Student: Which surface does the binder cover? The target is a methylmalonyl-CoA mutase domain-containing protein from Actinomycetes, and the binder is a 93-residue minibinder.

Target sequence: MSSRVLIAKPGLDGHDRGAKIVARTLRDAGFEVVFTGIRQRVDTIVATALQEDVAVVGLSILSGAHLALTTRVVEGLRAAGAEDIAVVVGGTIPPDDVPRMKAAGAAAVFPTGTPLDAIVAQMRALTAVVPASPATP

Starting binder: QSIEEAIEEYDKDKSDENARKLMRVIIEYPDQAEKVIKALYKKFPDQMELLHDALVDVQKEPKPEFSDEERKKKRDIMDKVIAKMIEIDEENQ

The predicted pose of the binder on its target:
């Protein structure tokens, strides 16, 4: 199971401190983190996720375009045959939007205030998929 | 204030305040937003991050005069305008 995750900031959002903190936290927790920086095109995010063979794409979005950008990333991964790559989204996401984000294909949503250890725990769950093994309880 | 007047004010003084004023005017005309944003991209190609941040700041402003329903409707409009700015920026990269 790959422990590689991509952290990306799509769009025009230049506020990257939160994304850097999450990337550092995940690295300290043992993940291989690819961090693409700010102002990333959706098609570049999808292409990087495929090239790096990541298990998870994490989007950091503080701009209010979280639903639209999530939809585009999820659709891009699906069109490339990579729907097994999980998409998670963090940032200034109103809690009322969480169901809409999950309907758009986000496997997890981390609104502002989500503790870092909860993010790590969810990322471990998403990257720890046991292959079709009869050893499950 | 008209969209054209707000654009002229911003062109004369590209302050954060005038950027926010321009964005406030644009969100009052959501049906024209795509056309206006494309024109802004042509006229001020180096200002689109600042204008995007200005709209995000407008989105965060307290709106105590609005009901919860009105706030949600306004937020949805602003989210759509922000998403359109991002699409246009990607087309022009």
């Amino acid at each position: 199971m790959s422990s590689r995750v991509l952290i990306a900031k799509p769009g025009l959002d230049g506020h990257d401190r939160g994304a850097k903190i999450v990337a550092r936290t995940l690295r300290d927790a043992g993940f291989e983190v690819v961090f693409t920086g700010i102002r990333q095109r959706v098609d570049t995010i999808v292409a990087t996720a495929l090239q790096e063979d990541v298990a998870v794409v994490g989007l950091s979005i503080l701009s209010g375009a979280h639903l639209a950008l999530t939809t585009r990333v999820v659709e891009g991964l699906r069109a490339a045959g990579a729907e097994d790559i999980a998409v998670v989204v963090g940032g200034t996401i109103p809690p009322d939007d969480v169901p809409r984000m999950k309907a758009a294909g986000a496997a997890a949503v981390f609104p502002t205030g989500t503790p870092l250890d909860a993010i790590v725990a969810q990322m471990r769950a998403l990257t720890a998929v046991v292959p079709a093994s009869p050893a499950t309880p | 204030q008209s969209i054209e007047e707000a654009i002229e004010e911003y062109d004369k003084d590209k302050s954060d305040e005038n950027a926010r004023k321009l964005m406030r005017v644009i969100i009052e005309y959501p049906d024209q937003a795509e056309k206006v944003i494309k024109a802004l991209y042509k006229k001020f190609p180096d200002q689109m991050e600042l204008l995007h941040d200005a709209l995000v700041d407008v989105q965060k402003e307290p709106k105590p005069e609005f009901s919860d329903e009105e706030r949600k409707k306004k937020r949805d409009i602003m989210d759509k305008v922000i998403a359109k700015m991002i699409e246009i920026d990607e087309e022009n990269q």

Tutor: The binder's fourth and fifth helices cover target loops carrying Gly11, Leu12 and Ser63 to Ala65, bordered by Arg39, Arg41, Arg72, Asp97 and Arg100. All structures and binding outcomes here are computed estimates, untested by experiment.

Student: Is Met48Ala, Arg75Lys, Asp89Glu and Glu90Lys a predicted upgrade over the starting binder?

Tutor: No, it's a large downgrade, with no reliable placement on the target. In the parent sequence, binder Glu90 forms a salt bridge with target Arg72 and lies against Arg41. Lysine there plausibly meets repulsion, though the other mutations may contribute.

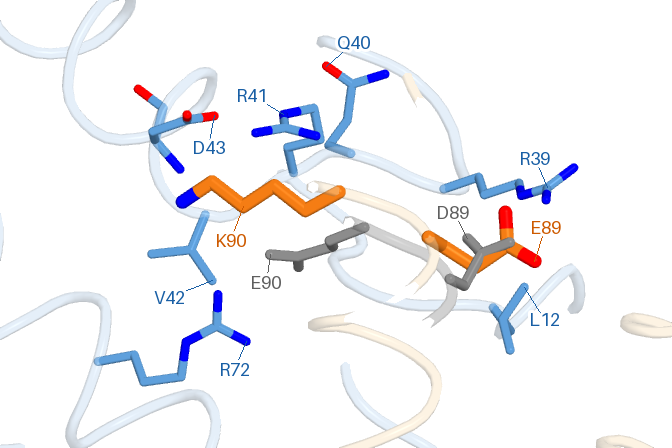
Glu90Lys and Asp89Glu overlaid on the parent's pose near Arg39, Arg41 and Arg72, with old side chains gray, new ones orange and target residues blue. Only one of the repeated predictions is pictured each time, with dashes for its possible hydrogen bonds; the description keeps to bonds found in a majority of the models.

Student: Consider Asp53Ser, Ile86Asp and Asp89Glu. Do they raise, lower or preserve predicted binding?

Tutor: They lower it sharply, leaving the binding mode uncertain. Binder Ile86 normally nestles against target Gly11, Leu12 and Leu69. Aspartate would put a charge on that nonpolar patch, a likely cost.

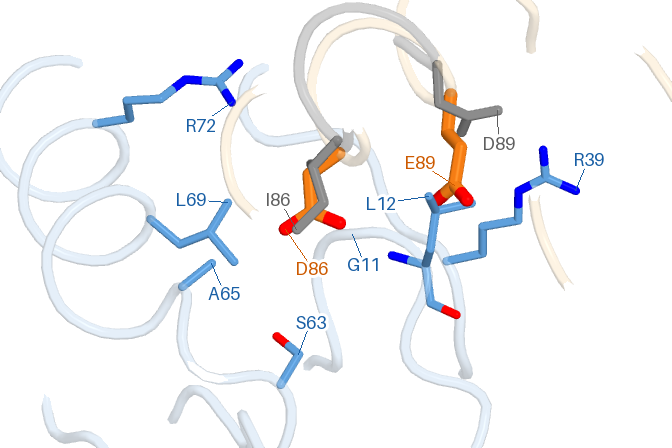
Ile86Asp and Asp89Glu overlaid on the parent's pose near Gly11, Leu12, Arg39 and Leu69.

Student: Say whether His52Phe with Gln93His raises predicted binding.

Tutor: It doesn't; it lowers it greatly, and no convincing complex forms. Binder His52 rests on target Leu12, and Gln93 on Arg41. Phenylalanine seems a reasonable partner for leucine, so these contacts don't explain the loss.

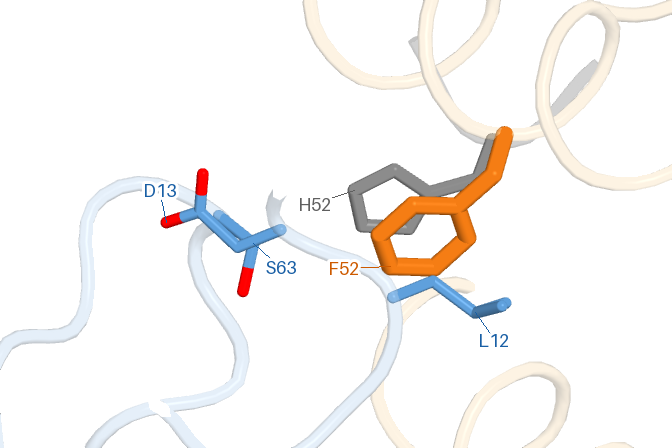
His52Phe overlaid on the parent's pose near Leu12, Asp13 and Ser63.

Student: Is the candidate with Met48His, Glu49Arg, Asp76Asn and Asp89Ile predicted to be better, worse or tied?

Tutor: Much worse, with no dependable pose. Binder positions 48 and 49 only graze target Leu12 in the parent, but Asp76 and Asp89 pair with target Arg100 and Arg39. Both those charges go, though their individual costs are unknown.

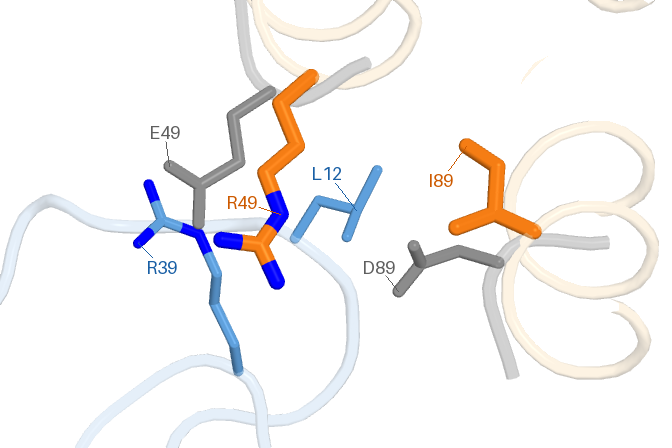
Glu49Arg and Asp89Ile near target Leu12 and Arg39.

Student: Is Val56Ser, Gln59Asn, Lys72Asn and Glu90Gln an upgrade in the predictions?

Tutor: No, it's a downgrade, and its placement is uncertain. Serine offers less nonpolar surface where binder Val56 meets target Ser63, and glutamine lacks the charge that pairs Glu90 with target Arg72. Either could matter; the other two positions have little or no contact.

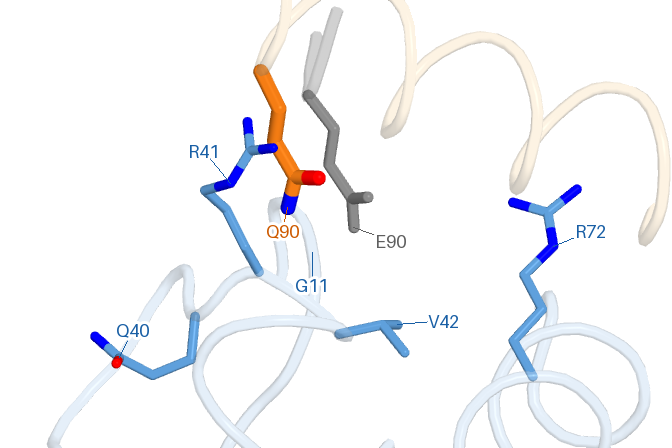
Glu90Gln near target Arg41 and Arg72.

Student: What do Glu49Arg and Asp89Val do to predicted binding?

Tutor: They raise it greatly, and this becomes the parent sequence. Binder Val89 keeps the contact with target Leu12 and gives up the Arg39 salt bridge. Arg49 now lies against Arg39 despite their like charges. Elsewhere, binder Asp79 gains a hydrogen bond to the backbone of target Ala65, and Ile82 shifts from Ser63 to Gly64.

Valine plausibly suits Leu12 better than aspartate does. Yet Arg49 with Ile89 is part of an earlier unsuccessful candidate, so size or the accompanying mutations must matter too.

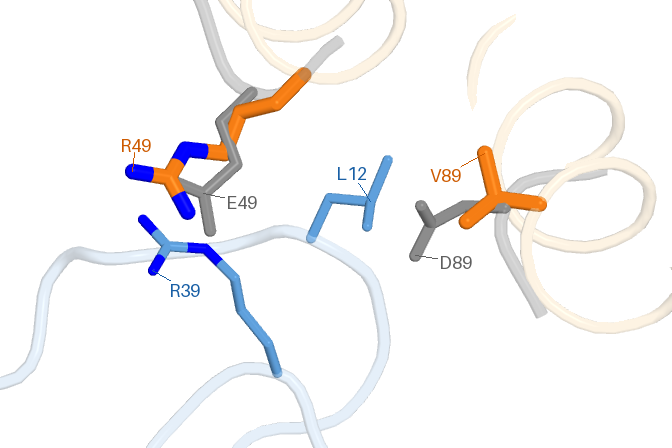
Glu49Arg and Asp89Val near target Leu12 and Arg39.

Student: Do Arg49Gly and Ile82Val raise predicted binding?

Tutor: They don't; they lower it steeply. Binder Gly49 has no side chain to reach target Arg39, and Val82 only skims the Gly64 and Ala65 that isoleucine covers. Binder Asp79 also loses its hold on Ala65. The shorter residues seem to loosen the fit.

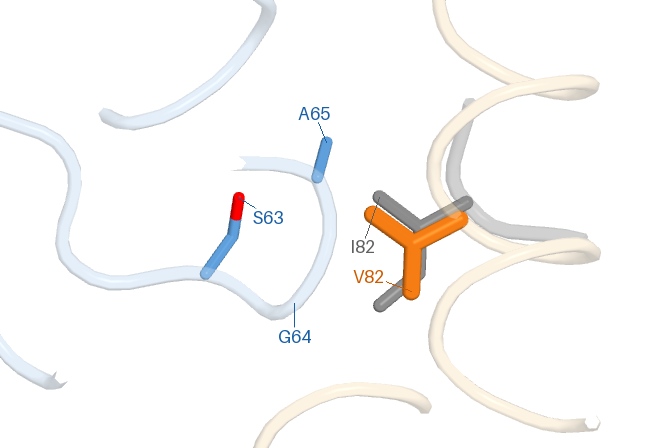
Ile82Val near target Ser63, Gly64 and Ala65.

Student: Tag the prediction for Val56Ser with Ile86Ala: better, worse or tie.

Tutor: Worse by far, with no settled docking. Both mutations trim nonpolar binder side chains, one facing target Ser63 and the other Gly11, Leu12 and Leu69. Lost packing is the likely cause.

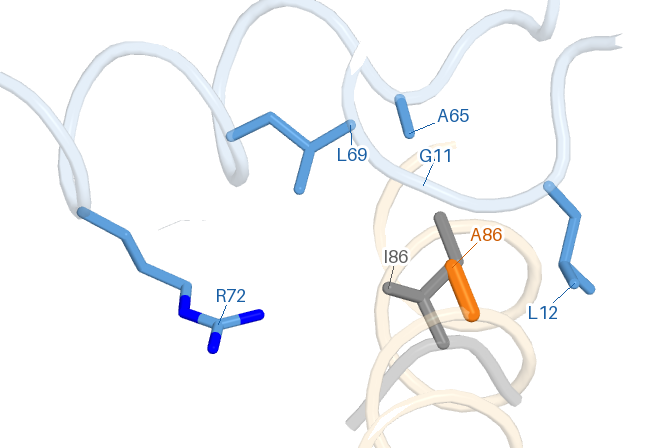
Ile86Ala near target Gly11, Leu12 and Leu69.

Student: Is Arg49Ile, Asp76Glu, Asp79Asn and Met85Leu a predicted upgrade over the parent sequence?

Tutor: Yes, it's an upgrade, and all four carry forward. Binder Ile49 still touches target Arg39, now without a like charge, and Glu76 keeps the Arg100 salt bridge. Asn79 removes a negative charge near target Asp97, and its hydrogen bond moves from the Ala65 backbone to that of Gly64. Leu85 just brushes target Leu12.

Binder Lys60 also gains a hydrogen bond to the target's Leu62 backbone, while Ile82 leaves Gly64 and Ala65. Reduced repulsion may explain the gain, but no mutation can take sole credit.

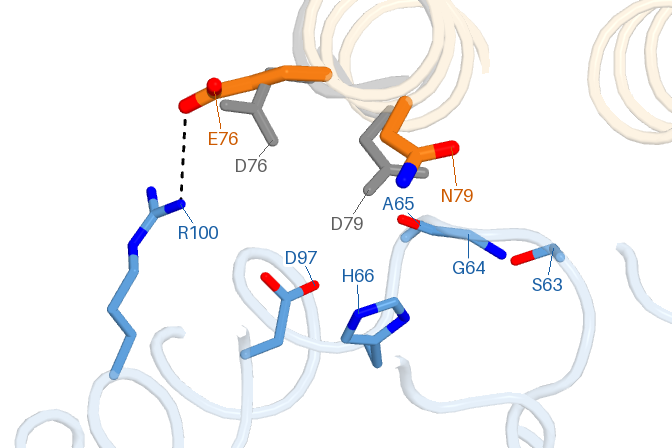
Asp79Asn and Asp76Glu near target Gly64, Ala65, Asp97 and Arg100.

Student: Consider Lys60Arg, Ile82Pro, Ala83Leu and Gln93Arg. Which way does predicted binding move?

Tutor: Far down, and the complex is poorly defined. Proline probably disrupts the binder's fifth helix where Ile82 meets target Ser63. Arg93 brings a positive charge where glutamine hydrogen-bonds to target Arg41, and Lys60's backbone bond to the target may also suffer.

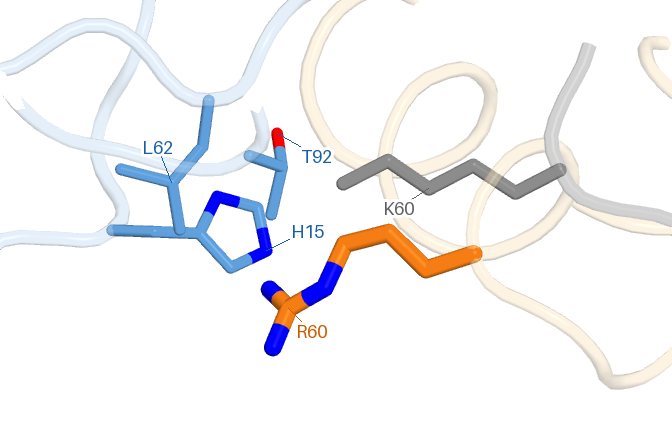
Lys60Arg near target His15, Leu62 and Thr92.

Student: Say whether His52Ile, Lys60Arg and Ile86Asn raise predicted binding.

Tutor: They don't; it falls heavily, with no trustworthy pose. Binder His52 and Ile86 both touch target Leu12, and Lys60 bonds to Leu62, so several contacts are disturbed together. Polar asparagine seems a poor substitute on that nonpolar patch.

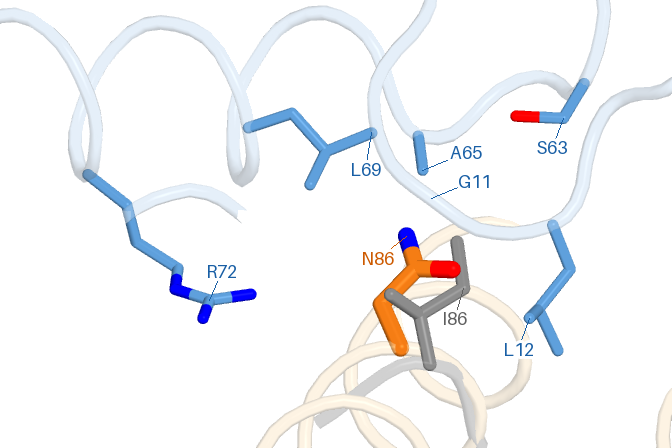
Ile86Asn overlaid on the parent's pose near Gly11, Leu12 and Leu69.

Student: Better, worse or tie for Ile49Tyr, Lys60His, Ala83Ser and Ile86Ser?

Tutor: Predicted to be much worse, without a clear binding mode. Binder Ser86 would leave target Gly11 and Leu12 less covered, and histidine may not reach Leu62 as lysine does. Tyrosine also adds bulk beside target Arg39.

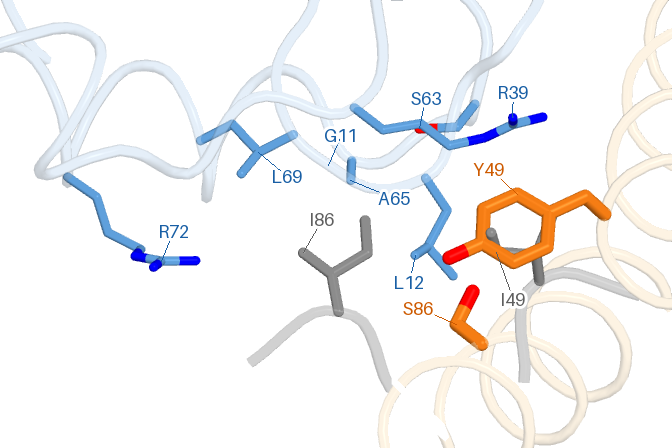
Ile49Tyr and Ile86Ser near target Gly11, Leu12, Arg39 and Leu69.

Student: Is Glu28Lys, Ala83Val and Glu87Asp a predicted upgrade?

Tutor: Yes, and it becomes the parent sequence. Binder Val83 sits against target Ala65 and Ala68, which alanine hardly reaches. Asp87 forms a salt bridge with target Arg72, which glutamate only grazes, while Glu90 gives up its own bridge there. Binder Lys60 adds contact with target Thr92, Ile86 loses Leu69, and position 28 stays off the interface. Fuller packing and a better-placed acid may both help.

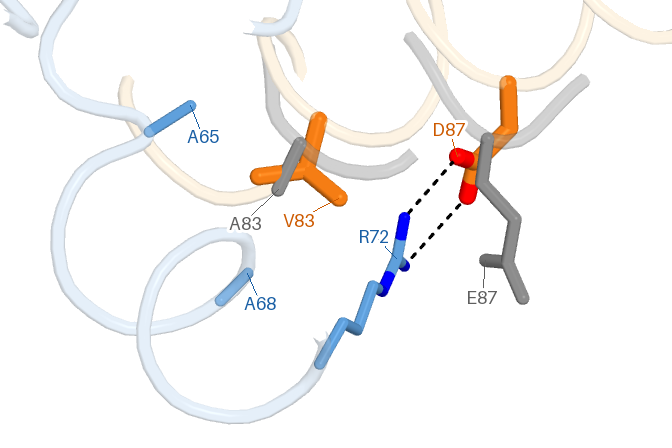
Ala83Val and Glu87Asp near target Ala65, Ala68 and Arg72.

Student: Do Val56Ala, Arg75Gln, Ile86Gln and Glu90Asp raise, lower or preserve predicted binding?

Tutor: They lower it severely, and the placement becomes unreliable. In the parent, these binder positions meet target Ser63, Pro94, Leu12 and Arg41, respectively. Shortening or adding polarity across so much of the interface probably weakens packing.

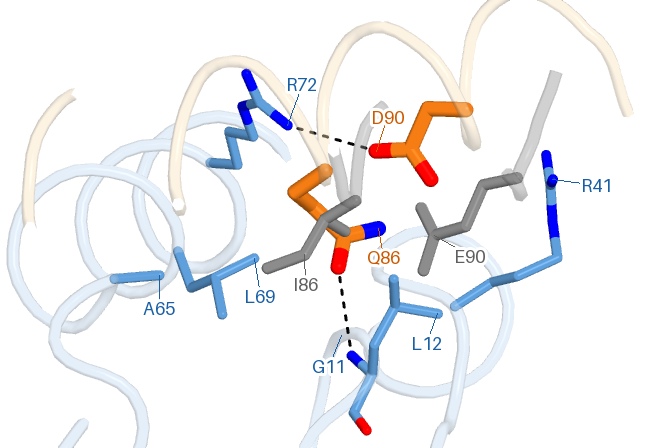
Ile86Gln and Glu90Asp near target Gly11, Leu12 and Arg41.

Student: Does Arg75Met with Asp87Glu raise predicted binding?

Tutor: It doesn't; it lowers it greatly. Binder Met75 loses arginine's contact with target Pro94, and Glu87 loses the Arg72 salt bridge, which returns to Glu90. Binder Lys60 lets go of target Leu62 and Thr92, and Asn79 loses its bond to Gly64. Even keeping the charge at 87 doesn't preserve the bridge, which suggests length matters.

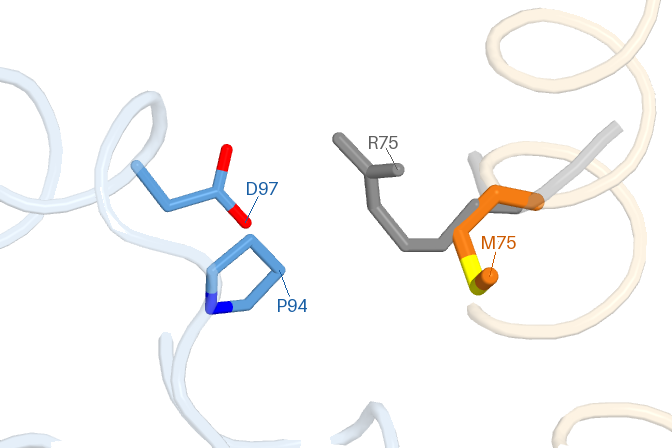
Arg75Met near target Pro94 and Asp97.

Student: Tag the prediction for Asn79Tyr, Ile82Lys, Val83Asn and Ile86Met.

Tutor: Far worse, with no well-defined complex. These binder positions form a strip along the fifth helix, fitting target Ser63 to Ala65, Ala68, Gly11 and Leu12. Such small residues and exposed backbone probably tolerate little change in shape or polarity.

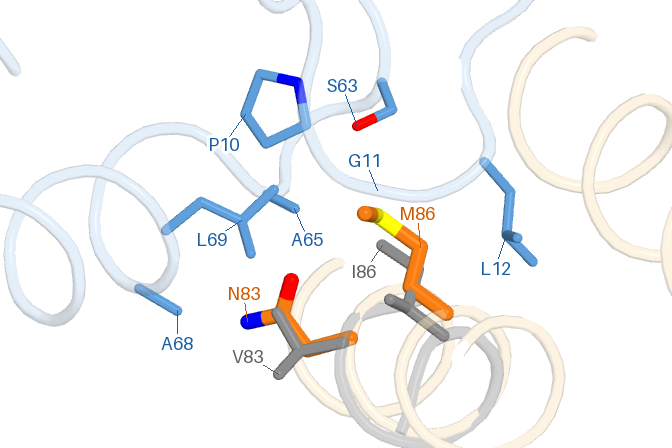
Ile86Met and Val83Asn overlaid on the parent's pose near Gly11, Leu12, Ala65 and Ala68.

Student: Is Ile49Val, Val83Gly, Ile86Val and Glu90Leu an expected upgrade?

Tutor: No, it's a large downgrade, with doubtful docking. The first three shrink binder side chains facing target Arg39, Ala65 and Leu12, and glycine can destabilize a helix. Leu90 also removes the acid beside target Arg41.

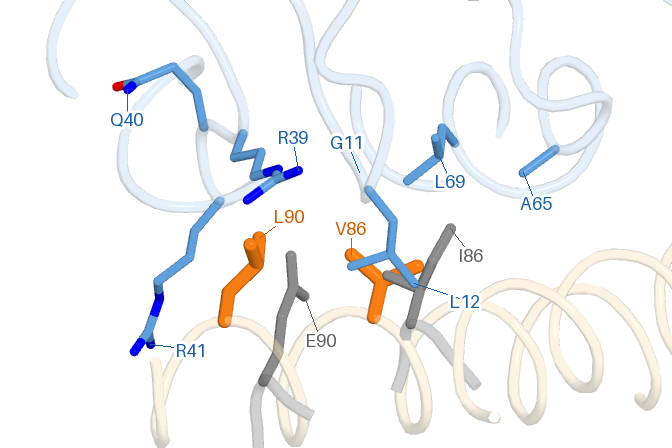
Glu90Leu and Ile86Val near target Gly11, Leu12 and Arg41.

Student: Consider His52Gln, Gln59Asn and Glu90Asp. What happens to predicted binding?

Tutor: It drops sharply. Binder Gln52 still meets target Leu12, Asp90 keeps the Arg41 contacts, and Asn59 remains marginal. Binder Asp53 even gains a salt bridge with target Arg39, but Lys60 loses Leu62 and Thr92. That loss may contribute, though the contacts don't fully explain so large a drop.

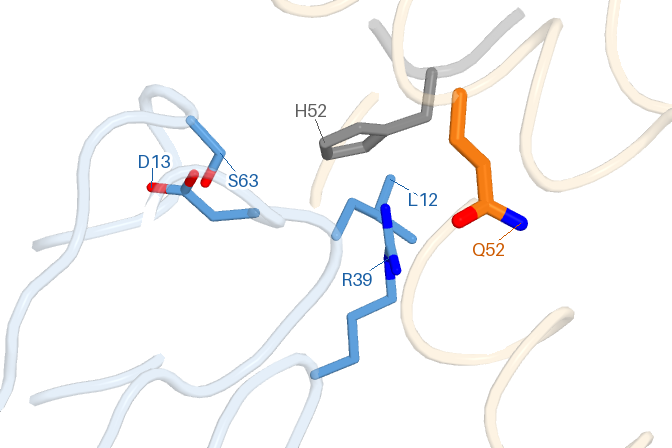
His52Gln near target Leu12, Asp13, Arg39 and Ser63.

Student: Which design is best overall?

Tutor: The candidate that adds Glu28Lys, Ala83Val and Glu87Asp, inheriting Ile49, Glu76, Asn79, Leu85 and Val89. It is predicted to bind far better than the starting binder, with a confidently modeled interface.

Its sequence is: QSIEEAIEEYDKDKSDENARKLMRVIIKYPDQAEKVIKALYKKFPDQMILLHDALVDVQKEPKPEFSDEERKKKREIMNKVIVKLIDIVEENQ

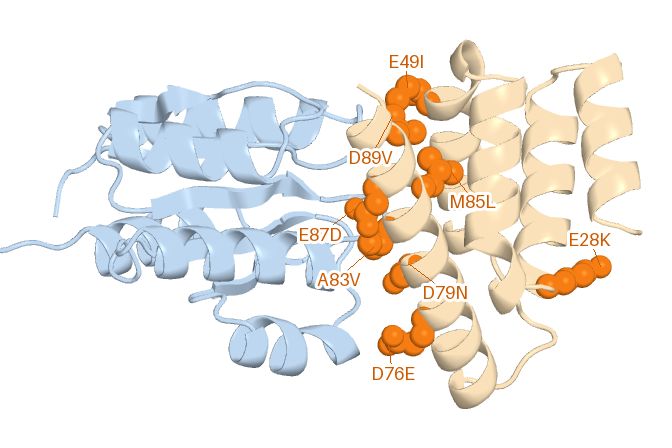
The final complex, with the target pale blue, the binder pale orange and side chains that differ from the start as orange spheres.

Student: What does this target want from a binder?

Tutor: The predictions favor compact nonpolar side chains over the middle of the site: binder Ile86 and Val89 on target Leu12, Val56 and Ile82 on Ser63, and Val83 on Ala65 and Ala68. Binder His52 also covers Leu12, while Ile49 and Arg75 rest on target Arg39 and Pro94.

They also favor hydrogen bonds to the target's loop backbone, from binder Lys60 to Leu62 and Asn79 to Gly64. Around the edge, they favor acids facing arginines: binder Glu76 with target Arg100, Asp87 with Arg72, and Glu90 with Arg41.

They disfavor shrinking the packing residues or making them polar, putting proline or glycine in the fifth helix, and replacing binder Ile86, His52 or Glu90. Because every candidate combines mutations, these preferences are inferences about each position.